Student: The target is a bacterial zinc finger DksA/TraR C4-type domain-containing protein, and the binder is a nanobody directed at a site made mostly of loops.

Target sequence: MIDAQKYKGRLEEELSKLEEELKSVGHINPKNPADWEASAPNMNVDKADKNEMADAIEEYETNTAVLKELEIRYNNVKKALKKIEDGTYGVCEISGEEIEEDRLNANPAARTCKNHIEEEVSLSS

Starting nanobody: EVQLLESGGGEVQPGGSLRLSCAASGFTFSRFVMSWYRQAPGKQREWVSTIGRSGSTNYAESVKGRFTISRDNAKNTLYLQMSSLRAEDTAVYYCAKVNGGLERSGLGRFSWGQGTLVTVKP

Folding the sequences together gives this model.
């Protein structure tokens, strides 16, 4: 049975944790609060020092990669919370059928039933 | 072709009751999640209640405890029993089928009925 209120608390807690993680590697775009921008490299590096510039670039690339992964997870959790508000939580986006309870227990942000797991990556955010 | 035909709307006093029905055709009703939505004049359409194919139910907080969604898969019919009606419940009530597929956007992710008007006199 799908009890959206059972999963809402977990999703809200996960959202809060994801927001904390996102702040450690980026910041919210002030023009679009759903969009996160990676932290800029440390601009106090000596630009003539090749090693300091390489370290700053590597830090930026690492933050960008981590931010991208976290943003995807963040957006999926936000979508799940929106579905609870819109009355579509627990509905497979591919078939329109109910998502299995054990799948939602393992992943409250699941977008597809078990039969369409492989197609989930094709869904737009 | 999916068809959803609502009925049972009307005028009622505060505290009164109504039962809405939605006759469904053009799809395998028993395999799909079904919902009720409503739209008050000048407002956006809002979710009321959803019922899963196994009979599990969810309700918007504003109607919880007053409205009961049910389905009869043998008759391809969705119901909404409304009780303790308030002026704020005045709206056009829509039966909705959630569609699958990647072509969905906004309200296009649903198949809608024509709606049935519920008026609760102040």

How do they meet?

Tutor: Every structure and binding outcome here is computed, not measured. Numbering runs sequentially along each chain, without an antibody scheme.

The site comprises the target's N-terminus and the stretch around Asp86 to Glu98. The binder's CDR1 loop lies against target Val91 and Gly96 to Glu98. CDR2 reaches the target's N-terminus, Gly87, Glu97 and Glu98, while CDR3 meets its Thr88, Val91, Glu93 and Ile94. We'll call the best design so far the incumbent.

Student: If the starting binder acquires asparagine 58 to tyrosine and valine 98 to threonine, which way does binding move?

Tutor: Downward, the predictions say. In CDR2, Asn58 hydrogen-bonds to the backbone of target Ile2, and in CDR3, Val98 rests against target Val91. The mutant has no reliable pose, so its contacts are unknown, and neither mutation can be singled out.

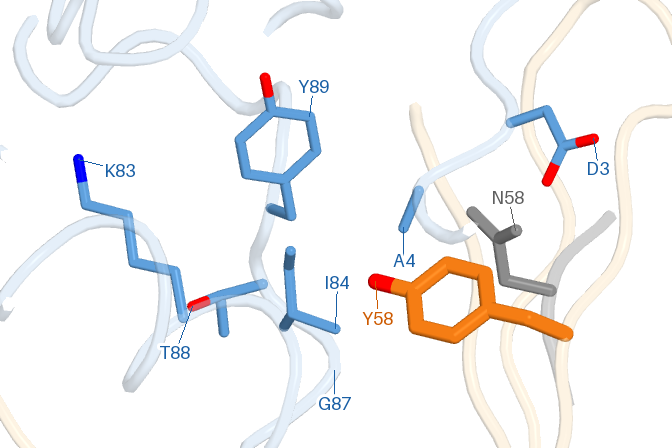
Asparagine 58 to tyrosine near target Asp3, Ala4 and Gly87, with the old side chain gray, the new one orange and target residues blue. The close-ups each come from a single predicted structure, whose polar contacts are dashed; the discussion ignores those that don't recur across predictions.

Student: With valine 33 to isoleucine and arginine 53 to threonine, would the binder hold more firmly?

Tutor: Yes, it is predicted to, and this becomes the incumbent. In CDR1, Ile33 keeps valine's contacts with target Val91 and Glu98 and also reaches Met1. In CDR2, Thr53 gives up arginine's salt bridge to target Glu97 but keeps the backbone hydrogen bond to Glu98, adding packing and another hydrogen bond there. Closer fit at either position could explain the gain.

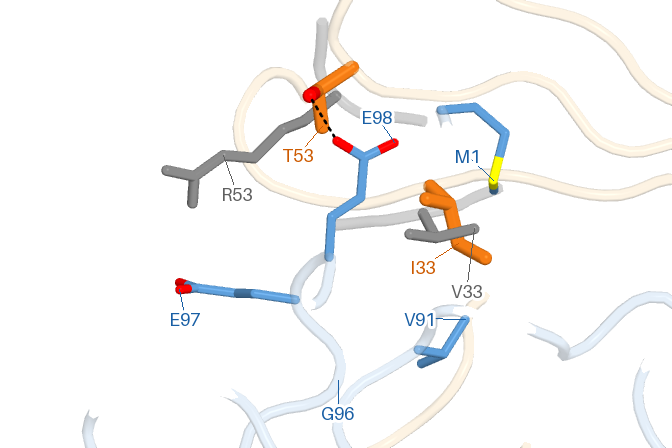
Valine 33 to isoleucine and arginine 53 to threonine, with target Met1, Val91, Glu97 and Glu98.

Student: Does serine 35 to arginine make the binder stick better?

Tutor: No, predicted binding is far worse. Ser35 in CDR1 only grazes target Gly87, and the mutant cannot be placed with confidence. There is probably too little room for a long, charged side chain.

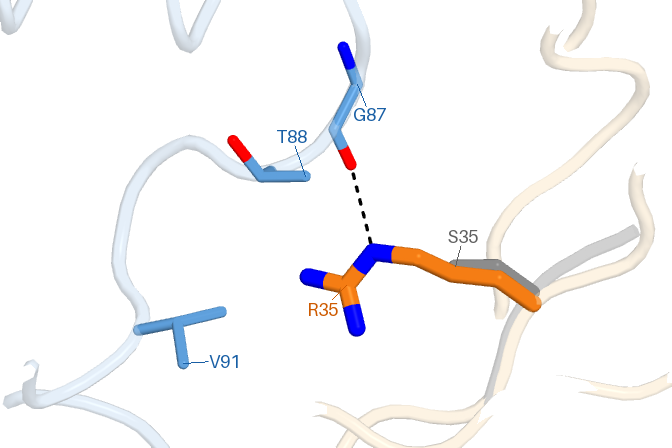
Serine 35 to arginine, with target Gly87, Thr88 and Val91.

Student: How would binding shift with isoleucine 33 to asparagine and leucine 102 to glutamine?

Tutor: It is expected to weaken greatly, with no dependable pose. Leu102 in CDR3 merely brushes target Leu123, whereas Ile33 sits against target Met1, Val91 and Glu98. A polar amide may suit that largely greasy patch poorly, though the mutations aren't separated.

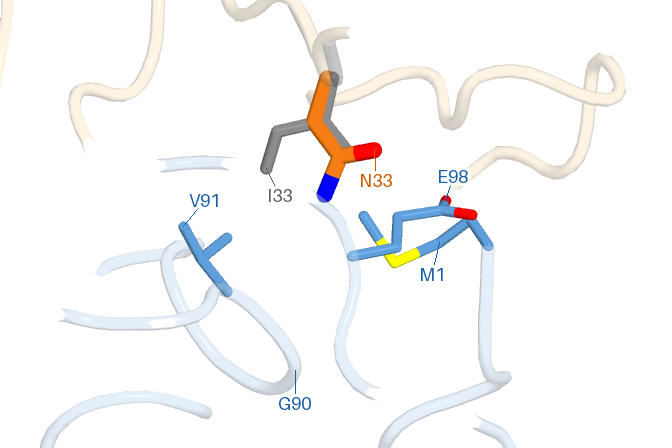
Isoleucine 33 to asparagine, overlaid on the earlier pose, with target Met1, Val91 and Glu98.

Student: What does glycine 101 to leucine do to the complex?

Tutor: It strengthens the modelled complex and is carried forward. This CDR3 position keeps its backbone hydrogen bonds to target Glu93 and Ile94, and now has a side chain to lay against Ile94, plausibly burying hydrophobic surface. Elsewhere, binder Leu102 gains a backbone hydrogen bond with target Ile94, and binder Arg31 and Val98 gain packing against target Glu97 and Thr88, respectively.

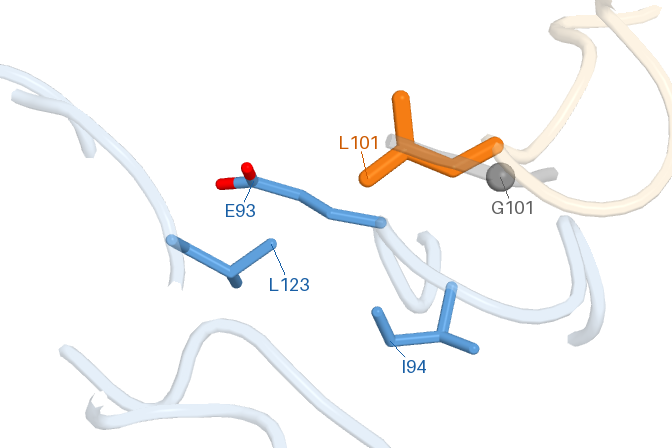
Glycine 101 to leucine, with target Glu93, Ile94 and Leu123.

Student: Does leucine 101 to lysine, together with phenylalanine 110 to glutamate, favour or disfavour binding?

Tutor: The pair strongly disfavours predicted binding. Lys101 keeps the backbone bond to target Glu93 but loses hold of Ile94. Also in CDR3, Glu110 loses phenylalanine's packing against target Thr88. Binder Val98 and Arg109 let go of that threonine too, and Arg109 loses its salt bridge to target Asp86. Added negative charge may be unwelcome at this acidic site.

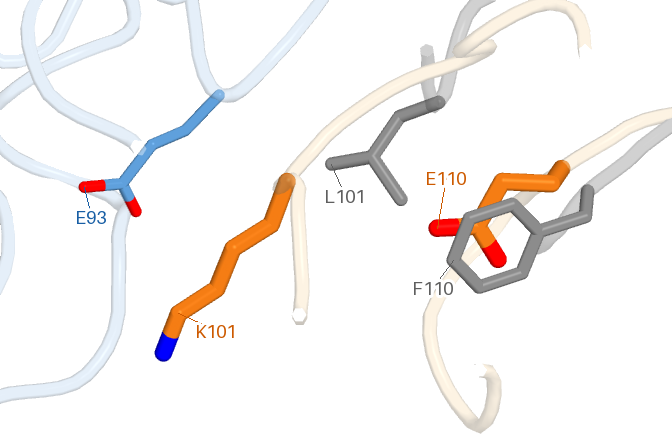
Leucine 101 to lysine and phenylalanine 110 to glutamate, with target Glu93 and the old binder overlaid on the new pose.

Student: Suppose the incumbent acquires threonine 50 to isoleucine. Where does binding go?

Tutor: Sharply downward in the prediction, with no trustworthy pose. Thr50 in CDR2 touches target Met1 and hydrogen-bonds to the backbone of Gly87. Isoleucine is larger and has no hydroxyl, so a lost bond, crowding or both may be responsible.

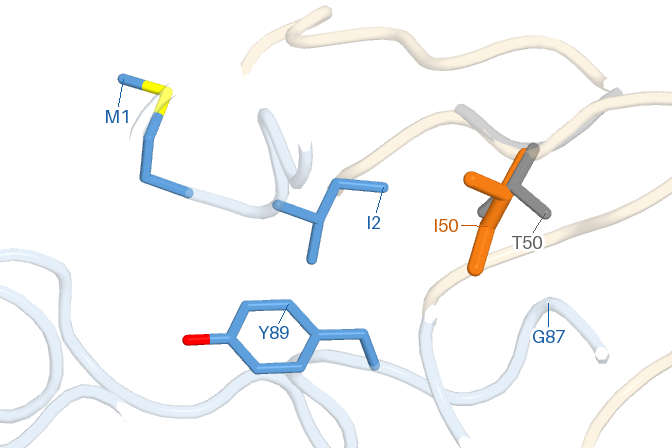
Threonine 50 to isoleucine, with target Met1 and Gly87.

Student: Would arginine 31 to lysine give a firmer hold?

Tutor: No, the expected hold is about the same, so arginine stays. Both side chains lie against target Glu97. Lys31 adds a backbone hydrogen bond with target Glu98, but binder Ile33, Thr50 and Ser56 lose contacts with target Met1, perhaps cancelling the gain.

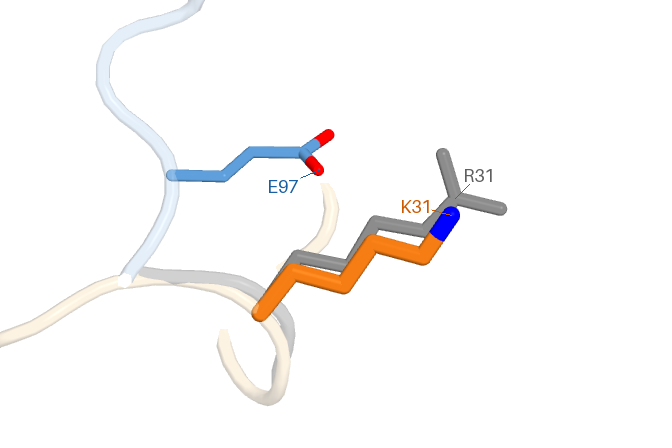
Arginine 31 to lysine, with target Glu97.

Student: Do arginine 31 to asparagine and glutamate 103 to tyrosine improve binding?

Tutor: No, computed binding is worse. Asn31 stays against target Glu97 and adds a backbone bond with Glu98. In CDR3, Tyr103 settles against target Ser95, which glutamate only skims. Binder Thr50 loses its contact with target Met1, but the contacts don't clearly explain the decline.

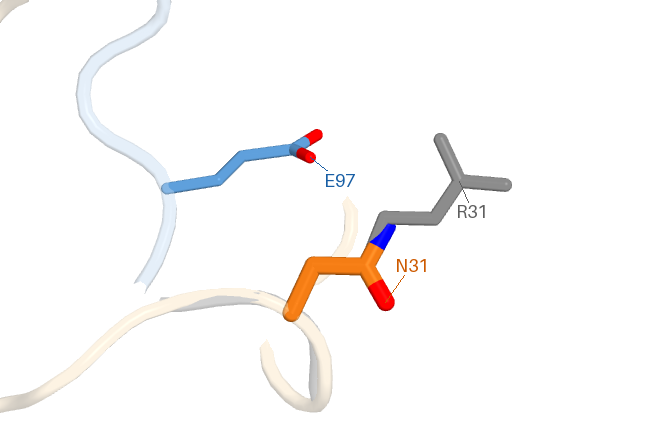
Arginine 31 to asparagine, with target Glu97.

Student: How does binding respond to isoleucine 33 to glycine and threonine 53 to arginine?

Tutor: It is predicted to weaken greatly, and the pose becomes uncertain. Glycine removes the side chain that covers target Met1, Gly90, Val91 and Glu98, while arginine replaces a threonine bonded to Glu98. The starting binder accommodates Arg53, so suspicion falls mainly on the glycine.

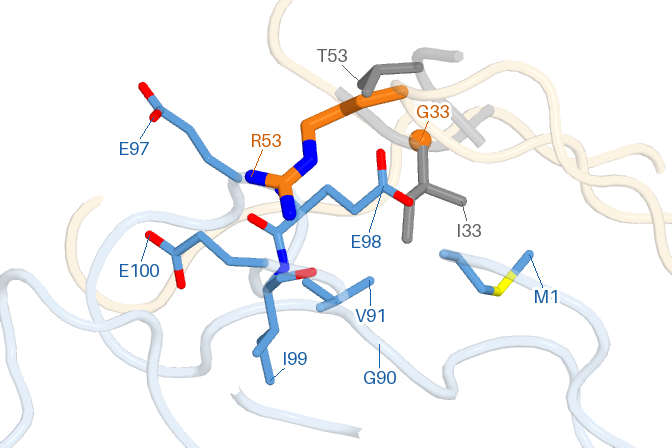
Isoleucine 33 to glycine and threonine 53 to arginine, overlaid on the earlier pose, with target Met1, Val91 and Glu98.

Student: What do leucine 101 to arginine and leucine 102 to arginine do to the complex's strength?

Tutor: Nothing notable in the prediction, so the leucines remain. Both arginines preserve the backbone bonds and the packing against target Ile94, presumably through their hydrocarbon stems. Arg101 adds a hydrogen bond to target Ser122; Arg102 adds one to target His116 and a salt bridge to Glu119. These may barely repay the cost of shedding water.

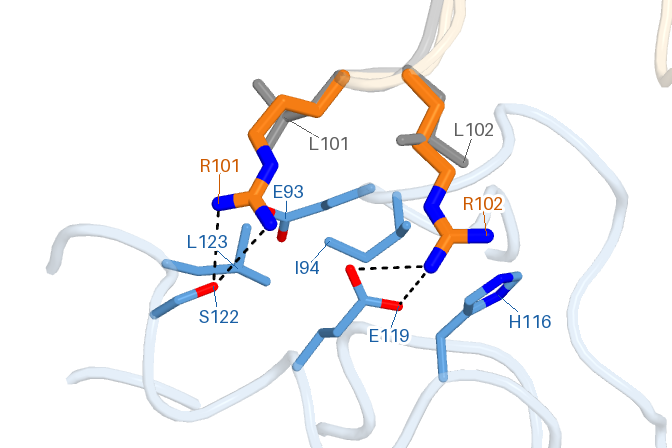
Leucine 101 to arginine and leucine 102 to arginine, with target Ile94, His116, Glu119 and Ser122.

Student: Is binding favoured or disfavoured by phenylalanine 32 to valine with isoleucine 33 to glutamate?

Tutor: Heavily disfavoured, as modelled, and no convincing pose emerges. Valine removes the CDR1 ring lying on target Gly96 and Glu97. Glutamate would bring a negative charge beside target Val91 and Glu98, probably a poor match for both.

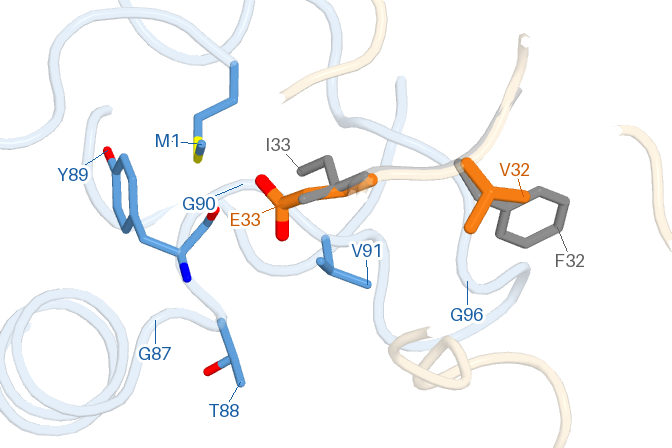
Phenylalanine 32 to valine and isoleucine 33 to glutamate, overlaid on the earlier pose, with target Met1, Val91 and Gly96.

Student: If the incumbent takes on phenylalanine 32 to arginine and threonine 57 to alanine, which way does binding move?

Tutor: Upward, by prediction, making this the incumbent. Arg32 retains the packing against target Gly96 and Glu97 and adds a hydrogen bond to the Gly96 backbone, although binder Arg31 loses its packing against Glu97. Position 57 in CDR2 makes no lasting contact either way. Arginine beside an acidic loop is the likelier contributor, but its effect isn't isolated.

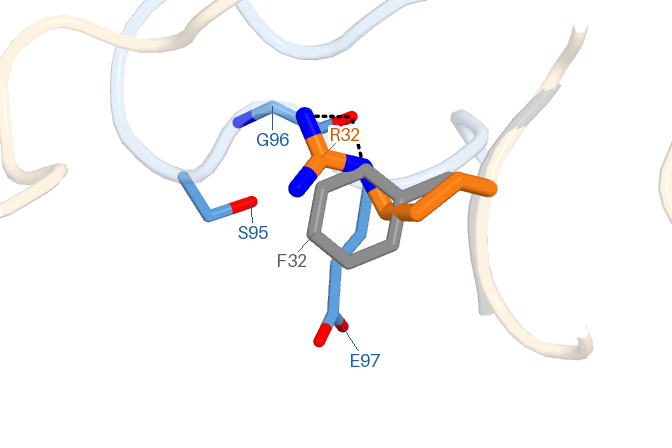
Phenylalanine 32 to arginine, with target Ser95, Gly96 and Glu97.

Student: Would isoleucine 33 to tyrosine and asparagine 58 to tyrosine tighten the grip?

Tutor: No, the predicted grip is far looser, without a reliable pose. In the incumbent, Ile33 fits against target Met1 and Val91, and Asn58 touches target Ala4 and bonds to its backbone. Bulky rings could crowd either spot.

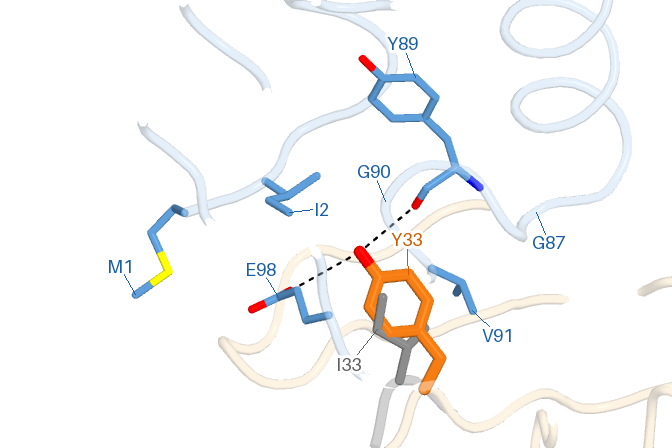
Isoleucine 33 to tyrosine, with target Met1, Gly90, Val91 and Glu98.

Student: Does the binder stick better with isoleucine 33 to alanine and glutamate 103 to aspartate?

Tutor: No, it is expected to bind far worse, and its placement is unresolved. Binder Glu103 hardly reaches target Ser95 and Gly96, and aspartate keeps its charge. More likely, alanine is too short to replace isoleucine against target Met1 and Val91.

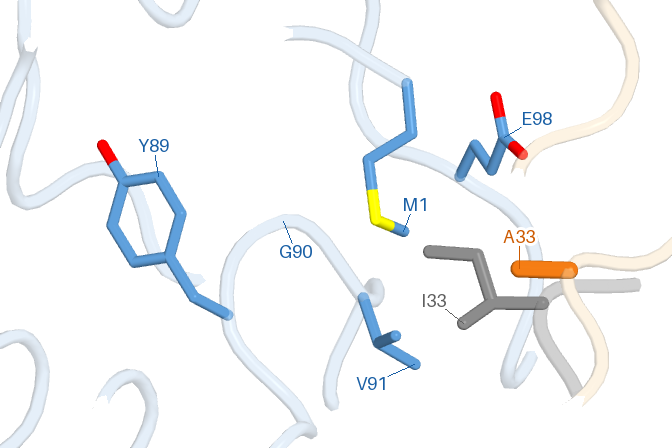
Isoleucine 33 to alanine, with target Met1, Val91 and Glu98.

Student: How would alanine 57 to valine and leucine 101 to isoleucine shift binding?

Tutor: Predicted binding hardly shifts, and the incumbent stays. Val57, like alanine, has no stable target contact. Ile101 keeps the backbone bonds and packs against target Glu93 as well as Ile94, while binder Arg109 loses its salt bridge to target Asp86. Similar hydrophobic side chains seem interchangeable here.

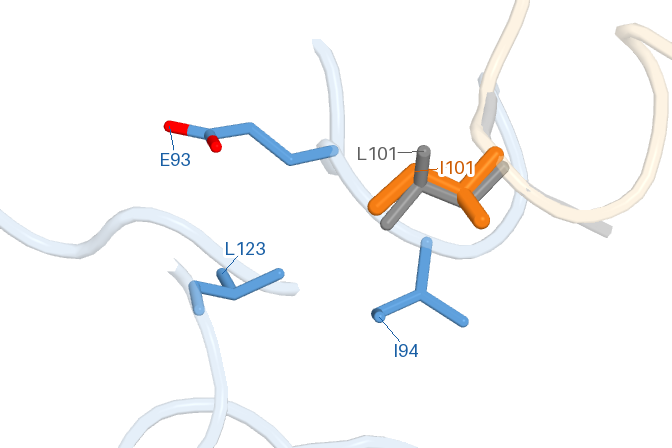
Leucine 101 to isoleucine, with target Glu93, Ile94 and Leu123.

Student: What do glycine 52 to leucine and asparagine 58 to leucine do to the complex?

Tutor: They weaken it severely in the prediction, leaving no credible pose. Gly52 in CDR2 lightly touches target Met1 and Glu98, where leucine may not fit. Leu58 also lacks an amide to hydrogen-bond with target Ala4. Either could matter.

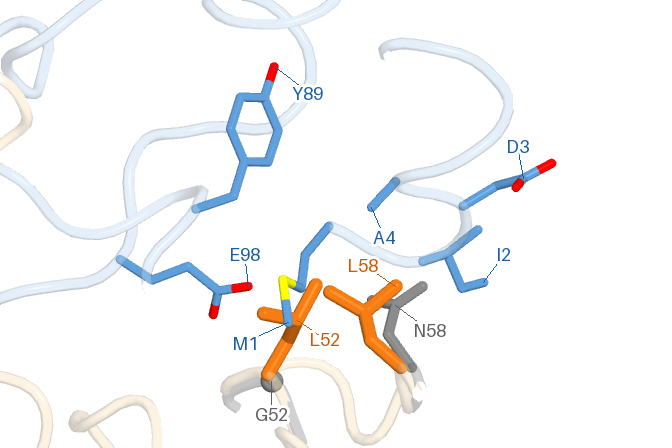
Glycine 52 to leucine and asparagine 58 to leucine, overlaid on the earlier pose, with target Met1, Ala4 and Glu98.

Student: Do arginine 32 to asparagine and threonine 53 to asparagine favour or disfavour binding?

Tutor: They disfavour computed binding. Asn53 preserves threonine's kinds of contact with target Glu98, but Asn32 loses the bond to target Gly96 and scarcely reaches it or Glu97. That loss may outweigh binder Arg31's new packing against target Glu97 and backbone bond with Glu98.

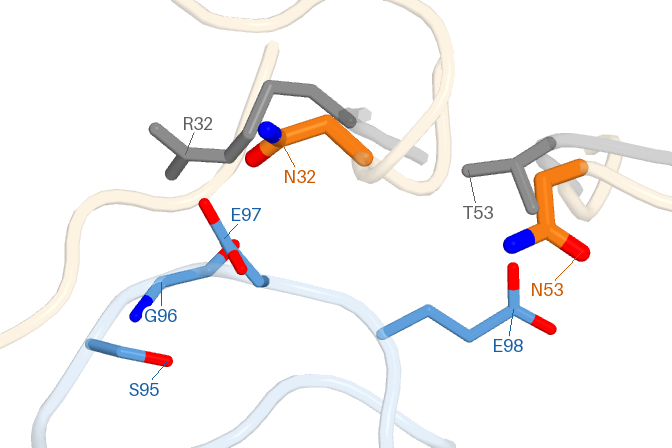
Arginine 32 to asparagine and threonine 53 to asparagine, with target Gly96, Glu97 and Glu98.

Student: Which design comes out best overall?

Tutor: The one carrying valine 33 to isoleucine, arginine 53 to threonine, glycine 101 to leucine, phenylalanine 32 to arginine and threonine 57 to alanine. It is predicted to bind far better than the start, with a confidently modelled interface.

Its sequence: EVQLLESGGGEVQPGGSLRLSCAASGFTFSRRIMSWYRQAPGKQREWVSTIGTSGSANYAESVKGRFTISRDNAKNTLYLQMSSLRAEDTAVYYCAKVNGLLERSGLGRFSWGQGTLVTVKP

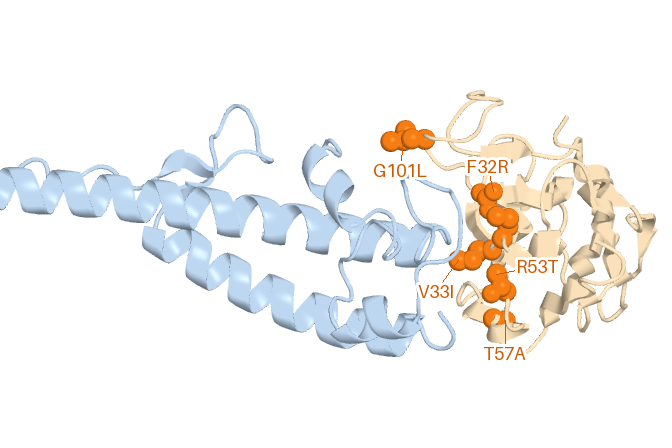
The whole final complex, with the target pale blue, the binder pale orange and side chains that differ from the start as orange spheres.

Student: So what does this target want from a binder?

Tutor: The predictions favour a medium-sized hydrophobic residue at binder position 33, against target Met1 and Val91. Along the target's Gly96 to Glu98, they favour the binder's long, positive Arg32 and small, hydrogen-bonding Thr53. Binder positions 101 and 102 should combine backbone bonds with packing against target Ile94; leucine suffices, and extra polar contacts bring no evident gain.

They also favour keeping the binder's Thr50 and Asn58 for hydrogen bonds to the target backbone, and its Phe110 against target Thr88. Framework Tyr37 and Trp47 meet target Asp86, but their importance is untested.

The clearest things to avoid in the binder are arginine at 35 and isoleucine at 50. Tiny, polar or aromatic residues at 33, bulk at 52 or 58, and glutamate at 110 also look unfavourable, though that evidence comes from paired mutations.